Interviewer: The target is a DUF3368 domain-containing protein from Cyanophyceae: MLIVFNSSPLIFLARLGFLNTFVDSANEFYLPTFVAEEISAKSDKASQSVQGLIDSGKITPKAIKLTFLANSLNARLGLGESEAIALGIELPCDYIILDDNAARKEAVRLGLQVKGTLAVIKKLQADGKITIDSLEQLYQQLVAINFRVKRSLFDSIFEDT

The starting antibody Fv, numbered sequentially along each chain, is: VH: EVQLVESGGGLVQPDGSLRLSCAVSGYSIDDLALWNWIRQTPGKGLEWVASVNPEDIQEYNPSVKGRITISRDGSKNTFYLQMNSLRAEDTAVYYCAKLLISSRTNKFAVWGQGTLVTVSS VL: DIQLTQSPSSLSASVGDRVTITCRASKSLNIAGINLLNWYQQKPGRAPKLLIYAASNLQSGVPSRFSGSGSGTDFTLTISSLQPEDFATYYCQQSLIMPWTFGQGTKVEIK

Folding the sequences together gives this model.
């Protein structure tokens, strides 16, 4: 599958220690060159981990061609999100990873498949690629890294059926 | 093979409520797709009503926003259309349809057979 | 919202005839070199059936007598040699942006 990242899902997956496991697959991972530039401007450990994956070719920066579309989206969305959506259309991607609600809705309106950071984590758990020993510990980790999610939404994603 | 089966249609009074169901088989509604309701009025064309993705992102036609809610239940592999404050113009055959999102070709390749909703006093 | 206008609204034809149906969009459906217009066939009492996607790609299982062409705002569905089972209503549909919209339909009747 072809998968496009925005910057914040990359950083959160890196902070939680799930990013390497997620990108270690037969899938192809992309981000806009603007998103790669946003990451390179930061010096924290998570940003350095993402840069290492870019440098090793696990995640590929790609310049967008649909600059008019990205500019139109940027009237309502952040520039990184706008470029990620434009890139998702151009590849085309199988899905795009976005956490901002406005960006997610706009991507769906443009016919893109959207996943959030929590959905990626849930998929990794369901596939046996990670083990979540305690949902309470995971929620506290999310709080500690400033990933903002209501407890009720978190519970609905991770509750067994 | 993927199959979609609508249920819950029937006769309803104006300002009434009705819930339609679309049972999906041969594909998980939690997998990559967009799940849709599309209606067709007698003697008229097709109108998209609502969509939901596997992460419960909901989108609505502006003509029905505020009266209609789309939802899904992954444990039953089923998605729903809750219709409230029904009007005569809501009389239609309601189809559920899977929009295939692959290689940016976004197409309605799989449809149910439809269920008739009639709003009359 | 993107309006789709089909022409003609109805036509009568004989088995073996070449049939063309047009669809005009109120704005370009081309994005990144792909024209996001689909064609469907619907028989009375049945769900629509996908024929053509992305303007010109034949859906699996659809006879090769069906073809699509066009770009931007102007699109054509062609049936090269009409068969008895092709008498139906045909719809175009855009998949560029929600709301997804359909043309008003073209009814193809036996002469």
């Amino acid at each position: 599958m072809l998968i496009v990242f925005n910057s914040s899902p990359l950083i959160f997956l890196a902070r939680l220690g799930f990013l390497n496991t997620f990108v270690d697959s037969a899938n192809e991972f992309y981000l806009p060159t603007f998103v790669a530039e946003e990451i390179s401007a930061k010096s924290d450990k998570a940003s350095q981990s993402v840069q290492g994956l870019i440098d090793s070719g696990k995640i590929t920066p790609k310049a967008i061609k649909l600059t008019f579309l990205a500019n139109s989206l940027n009237a309502r969305l952040g520039l990184g999100e706008s470029e990620a959506i434009a890139l998702g259309i151009e590849l085309p991607c199988d899905y795009i990873i976005l956490d901002d609600n406005a960006a997610r809705k706009e991507a769906v309106r443009l016919g893109l498949q959207v996943k959030g950071t929590l959905a990626v984590i849930k998929k990794l758990q369901a596939d046996g690629k990670i083990t979540i020993d305690s949902l309470e510990q995971l929620y506290q980790q999310l709080v500690a890294i400033n990933f903002r999610v209501k407890r009720s939404l978190f519970d609905s994603i991770f509750e067994d059926t | 093979e993927v199959q979609l089966v609508e249920s819950g249609g029937g006769l309803v009074q104006p300002d009434g409520s009705l819930r339609l169901s679309c049972a999906v088989s041969g594909y998980s509604i939690d997998d990559l797709a967009l799940w849709n309701w599309i209606r067709q009025t007698p003697g008229k064309g097709l109108e998209w009503v609502a969509s939901v993705n596997p992460e419960d992102i909901q989108e609505y036609n502006p003509s029905v926003k505020g009266r209609i809610t789309i939802s899904r239940d992954g444990s039953k592999n089923t998605f729903y259309l809750q219709m409230n404050s029904l009007r005569a113009e809501d009389t239609a055959v309601y189809y559920c349809a899977k929009l295939l999102i692959s290689s940016r070709t976004n197409k309605f390749a799989v449809w149910g057979q439809g269920t008739l909703v009639t709003v009359s006093s | 919202d993107i309006q789709l206008t089909q022409s003609p609204s109805s036509l009568s034809a004989s088995v073996g005839d070449r049939v063309t149906i047009t669809c005009r969009a109120s704005k370009s459906l081309n994005i990144a070199g792909i024209n996001l217009l689909n064609w469907y066939q619907q028989k009375p009492g049945r769900a629509p059936k996908l024929l053509i996607y992305a303007a010109s790609n034949l859906q699996s299982g659809v006879p090769s007598r069906f073809s699509g062409s066009g770009s931007g705002t102007d699109f054509t569905l062609t049936i090269s040699s009409l068969q008895p089972e092709d008498f139906a209503t045909y719809y175009c549909q855009q998949s560029l942006i929600m709301p997804w919209t359909f043309g008003q339909g073209t009814k193809v009747e036996i002469k």

Designer: Every structure and effect on binding here is computed, not measured.

Interviewer: Suppose heavy-chain p.Ile57Tyr and p.Ser103Ile were introduced. What would happen to binding?

Designer: It is predicted to weaken sharply. Heavy-chain Ile57, in CDR-H2, nestles against target Arg104, Lys105 and Val108 on a helix and Val114 on a strand, while heavy-chain Ser103 only grazes target Pro92. Tyrosine may be too bulky for isoleucine's niche, but the variant cannot be placed reliably, so its contacts are unknown.

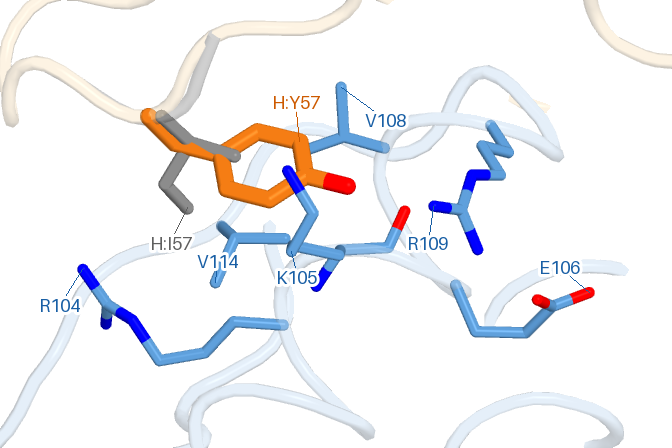
Heavy-chain p.Ile57Tyr is overlaid on the earlier pose near target Arg104, Lys105, Val108 and Val114, with the old side chain gray, the new orange and target residues blue. Throughout, dashed lines are the polar contacts of just the one model drawn; the description keeps to bonds found in a majority of the models.

Interviewer: How do heavy-chain p.Ala33Lys, p.Leu34His and p.Glu55Leu, with light-chain p.Leu96Phe, alter recognition of the target?

Designer: Predicted recognition worsens greatly, and no dependable complex emerges. In the running best, heavy-chain Glu55 forms a salt bridge with target Arg104 and a hydrogen bond to the backbone of target Gly116. A leucine side chain can do neither, which plausibly contributes, though the other mutations may also hurt.

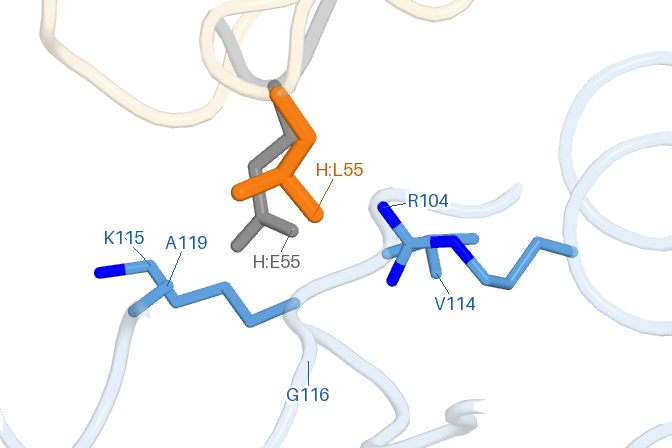
Heavy-chain p.Glu55Leu is overlaid on the earlier pose beside target Arg104, Lys115 and Gly116.

Interviewer: Do heavy-chain p.Ala33Gly and p.Glu59Met do anything to binding at all?

Designer: Yes, they strengthen predicted binding, and this becomes the running best. Heavy-chain Gly33 keeps alanine's backbone hydrogen bond to target Gln113. At heavy-chain position 59, the salt bridge to target Lys105 gives way to methionine lying against Lys105 and Arg109, whose long hydrocarbon stems may suit a flexible, nonpolar partner. Light-chain Ile97 gains contact with target Arg109, while heavy-chain Gln58 loses its backbone bond to target Lys105. Neither mutation can take the credit alone.

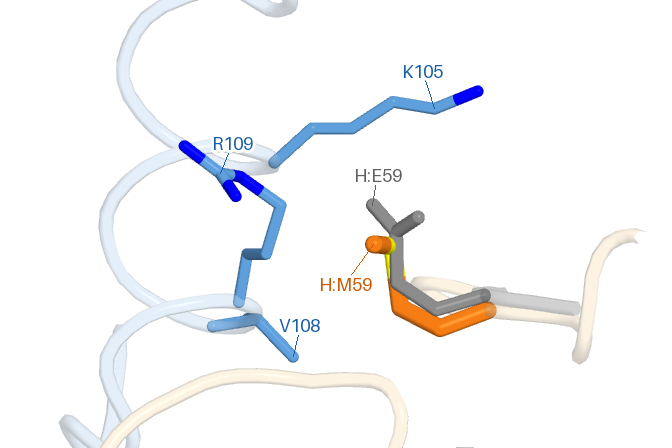
Heavy-chain p.Glu59Met is shown with target Lys105, Val108 and Arg109.

Interviewer: How would heavy-chain p.Leu32Tyr, p.Ile101Tyr and p.Arg104Ile, with light-chain p.Met98Trp, change engagement?

Designer: They greatly weaken modelled engagement. Heavy-chain Leu32 and Ile101 rest against target Gln113, and light-chain Met98 against target Val108 and Arg109, so large rings might crowd these sites. Isoleucine also lacks the polar tip of heavy-chain Arg104, which hydrogen-bonds to the backbone of target Leu110. With the variant's placement uncertain, these remain guesses.

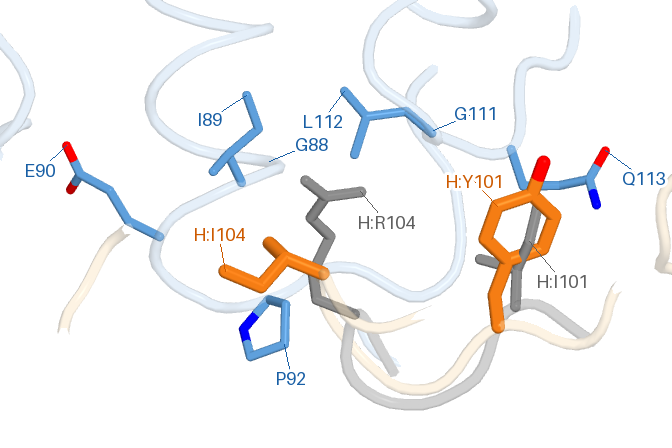
Heavy-chain p.Ile101Tyr and p.Arg104Ile are overlaid on the earlier pose near target Ile89, Pro92 and Gln113.

Interviewer: I'm deciding whether to order heavy-chain p.Asp30Asn, p.Pro54Asp and p.Ile101Asn with light-chain p.Ile97Val. Does that variant bind better or worse than the running best?

Designer: Better, by prediction, and all these mutations carry forward. Heavy-chain Pro54 hardly reaches the target, whereas Asp54 forms a salt bridge with target Lys115. In CDR-H3, heavy-chain Asn101 keeps isoleucine's contact with target Gln113 and adds a hydrogen bond to the backbone of target Gly111. These polar additions probably explain the gain, though neither is isolated. Heavy-chain position 30 still has no lasting contact, and light-chain Val97 retains target Arg109 and Leu110.

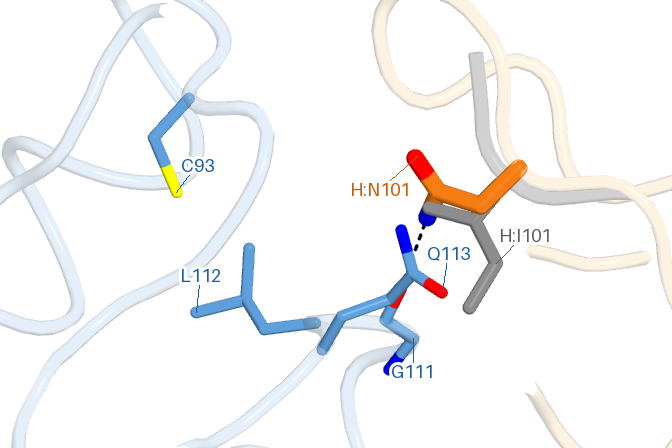
Heavy-chain p.Ile101Asn is shown with target Gly111, Leu112 and Gln113.

Interviewer: Suppose heavy-chain p.Ile57Phe and light-chain p.Val97Ile were introduced. What would happen?

Designer: Binding would be expected to fall steeply. Heavy-chain Phe57 still touches the target helix but loses target Val114, although light-chain Trp100 picks up target Gly111. The light-chain mutation restores an earlier residue with the same contacts, so suspicion falls on the ring, which may fit between helix and strand less well than branched isoleucine.

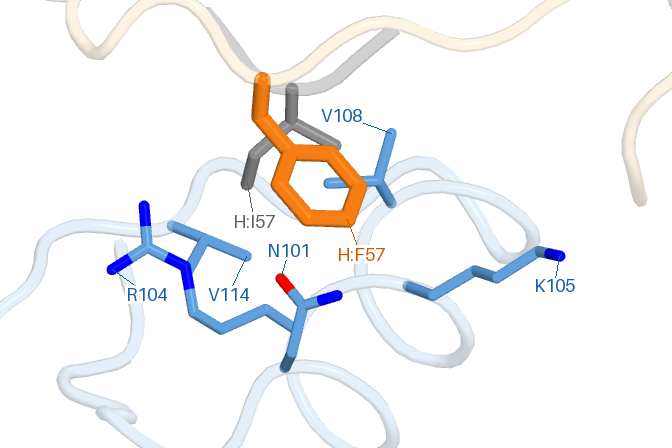
Heavy-chain p.Ile57Phe is shown with target Arg104, Lys105, Val108 and Val114.

Interviewer: How do heavy-chain p.Ile57Tyr, p.Met59Phe and p.Arg104Phe, with light-chain p.Val97Pro, alter recognition?

Designer: Computed recognition is far worse. Heavy-chain Tyr57 hydrogen-bonds to target Asn101 and Arg104 but gives up Val108 and Val114. Heavy-chain Phe104 spreads over target Ile89, Pro92, Gly111 and Leu112, without arginine's bond to the Leu110 backbone. Heavy-chain Phe59 and Leu34 gain target Val108 as light-chain Met98 loses it, and light-chain Pro97 lets go of target Arg109. The new contacts apparently cannot make up for those displaced.

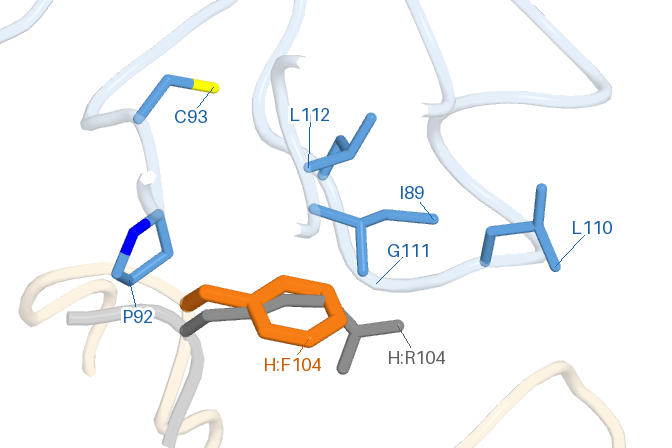
Heavy-chain p.Arg104Phe is shown with target Ile89, Pro92, Leu110, Gly111 and Leu112.

Interviewer: Do heavy-chain p.Leu32Ser and p.Met59Tyr, with light-chain p.Leu96Val and p.Met98Tyr, affect binding at all?

Designer: Yes, they weaken predicted binding severely, leaving no trustworthy arrangement to inspect. In the running best, heavy-chain Leu32 of CDR-H1 lies across target strand residues Tyr95, Gln113 and Lys115. Serine is probably too small to cover them, and the tyrosines may fit around target Arg109 less easily than pliable methionines.

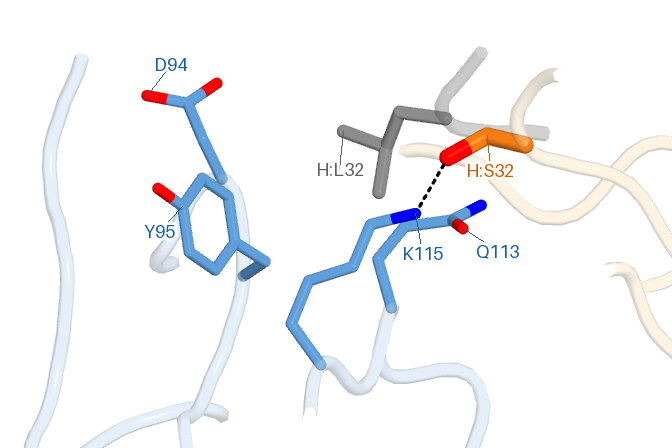
Heavy-chain p.Leu32Ser is shown with target Tyr95, Gln113 and Lys115.

Interviewer: How would heavy-chain p.Leu32Val and p.Arg104Ile, with light-chain p.Leu96Gly and p.Met98His, change engagement?

Designer: Predicted engagement becomes much weaker. Light-chain Met98, in CDR-L3, shares a backbone-to-backbone hydrogen bond with target Arg109. Histidine could keep that in principle, but its ring and a flexible glycine nearby might unsettle the loop. Both heavy-chain mutations also shorten side chains that reach the target. The modelled complex is too uncertain to distinguish these causes.

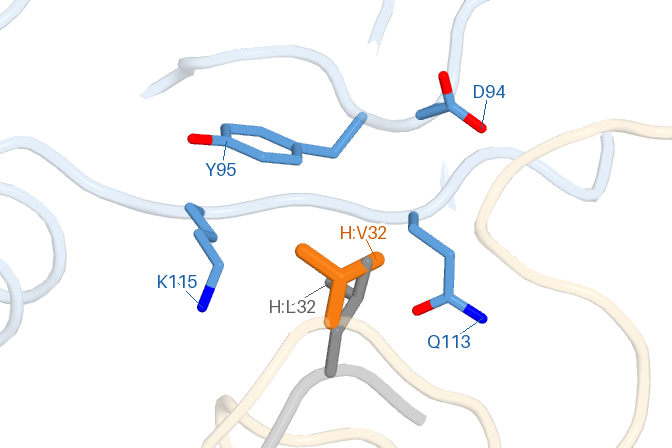
Heavy-chain p.Leu32Val is shown with target Tyr95, Gln113 and Lys115.

Interviewer: I'm considering ordering heavy-chain p.Asp54Pro, p.Glu55Asp and p.Gln58Thr with light-chain p.Asn30Tyr. Is that better or worse than the running best?

Designer: Worse; predicted binding drops. Heavy-chain Pro54 forfeits the salt bridge to target Lys115. The shorter heavy-chain Asp55 keeps its bonds to target Arg104 and Gly116 but also loses Lys115, and heavy-chain Leu32 slips off target Gln113. Heavy-chain Thr58 gains a backbone hydrogen bond to target Lys105, while light-chain position 30 makes no consistent contact either way. Releasing target Lys115 seems the likeliest cost.

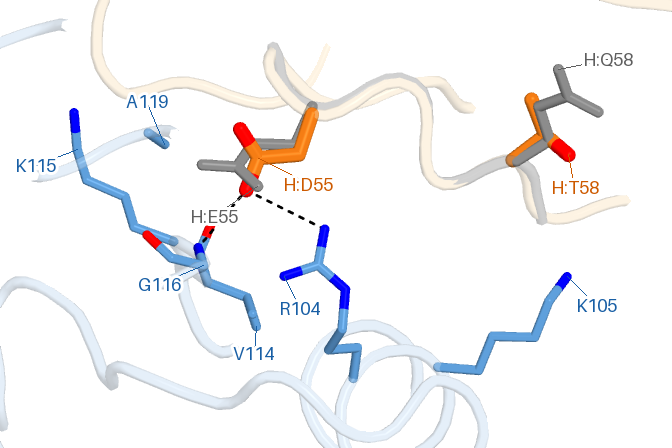
Heavy-chain p.Glu55Asp and p.Gln58Thr are shown with target Arg104, Lys105, Lys115 and Gly116.

Interviewer: Suppose heavy-chain p.Leu34Val and light-chain p.Met98Leu were introduced. What would happen?

Designer: Little change is predicted, so the running best stays. Light-chain Leu98 reproduces methionine's packing against target Val108 and Arg109 and its backbone bond, suggesting that another aliphatic side chain can serve here. Heavy-chain position 34 remains peripheral. Heavy-chain Met59 gains target Val108 and light-chain Trp100 gains target Gly111, while light-chain Val97 loses target Leu110.

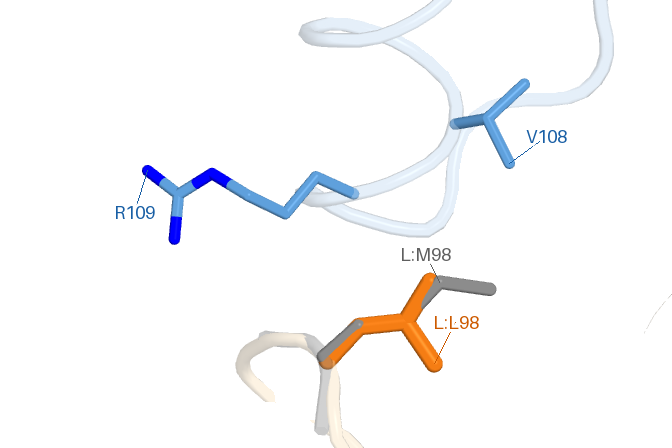
Light-chain p.Met98Leu is shown with target Val108 and Arg109.

Interviewer: How do heavy-chain p.Ile57Tyr and p.Asn106Thr alter recognition?

Designer: Modelled recognition deteriorates badly, with no convincing placement on the target. Tyrosine again replaces the isoleucine spanning the target's helix and strand. However, heavy-chain Asn106 hydrogen-bonds to the backbone of target Gly111, which the shorter threonine may not reach, so either mutation could be responsible.

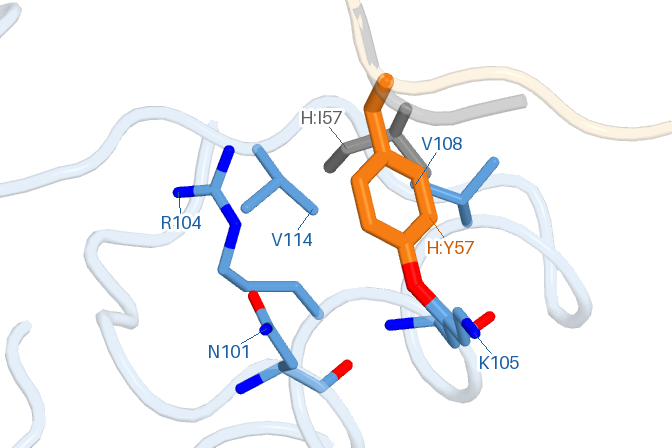
Heavy-chain p.Ile57Tyr is shown with target Asn101, Arg104, Lys105, Val108 and Val114.

Interviewer: Do heavy-chain p.Leu32Gln, p.Gly33Pro, p.Asn101Lys and p.Arg104Thr do anything to binding?

Designer: Yes, computed binding is far weaker. Heavy-chain Gln32 loses leucine's hold on the target strands, while heavy-chain Pro33, like glycine, only brushes target Gln113. Heavy-chain Lys101 keeps target Gln113 but drops the Gly111 backbone bond. Heavy-chain Thr104 merely skims target Pro92 and lacks the Leu110 backbone bond. Losing packing and hydrogen bonds together probably explains the decline.

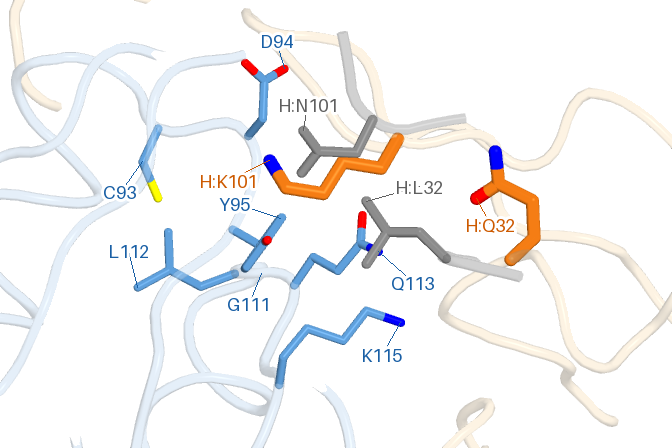
Heavy-chain p.Asn101Lys and p.Leu32Gln are shown with target Tyr95, Gly111, Gln113 and Lys115.

Interviewer: How would heavy-chain p.Asn53Leu, p.Asp54Glu, p.Ile57Tyr and p.Arg104Met change engagement?

Designer: They are expected to weaken it greatly. Heavy-chain Glu54 keeps the charge that pairs with target Lys115, albeit on a longer side chain. Tyrosine at heavy-chain position 57 and the loss of heavy-chain Arg104 are recurring suspects, but there is no reliable complex to confirm either.

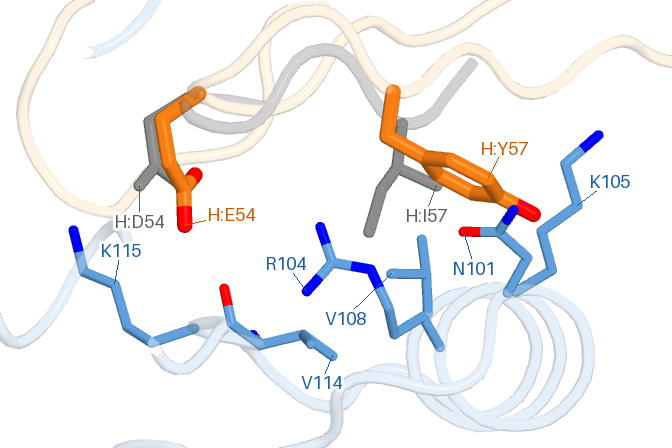
Heavy-chain p.Ile57Tyr and p.Asp54Glu are overlaid on the earlier pose near target Arg104, Val108, Val114 and Lys115.

Interviewer: Which design comes out best overall?

Designer: The one carrying heavy-chain p.Asp30Asn, p.Ala33Gly, p.Pro54Asp, p.Glu59Met and p.Ile101Asn with light-chain p.Ile97Val. Its predicted binding is far better than the starting design's, and its interface is modelled with confidence.

Its sequence is: VH: EVQLVESGGGLVQPDGSLRLSCAVSGYSINDLGLWNWIRQTPGKGLEWVASVNDEDIQMYNPSVKGRITISRDGSKNTFYLQMNSLRAEDTAVYYCAKLLNSSRTNKFAVWGQGTLVTVSS VL: DIQLTQSPSSLSASVGDRVTITCRASKSLNIAGINLLNWYQQKPGRAPKLLIYAASNLQSGVPSRFSGSGSGTDFTLTISSLQPEDFATYYCQQSLVMPWTFGQGTKVEIK

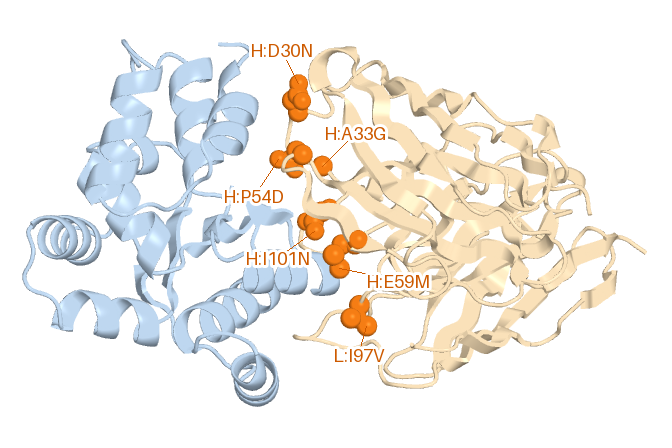
The whole final complex is shown with the target pale blue, the binder pale orange and the side chains that differ from the start as orange spheres.

Interviewer: What does this target want from a binder?

Designer: In heavy-chain CDR-H2, the predictions favor acidic Asp54 and Glu55 facing target Lys115 and Arg104, branched Ile57 reaching target Val108 and Val114, and flexible Met59 along target Lys105 and Arg109. In heavy-chain CDR-H3, they favor hydrogen-bond donors for the target's backbone: Asn101 and Asn106 for target Gly111, and Arg104 for target Leu110.

Aliphatic side chains complete the interface: heavy-chain Leu32 on the target strands, light-chain Ile31 against target Leu66 and Ile89, and light-chain Val97 with Met98 or Leu98 around target Arg109.

The predictions disfavor variants with aromatic rings at heavy-chain position 57 or light-chain position 98, replacements of heavy-chain Leu32 or Arg104, or lost contact with target Lys115. Because every variant combines mutations, each preference for an individual position remains an inference.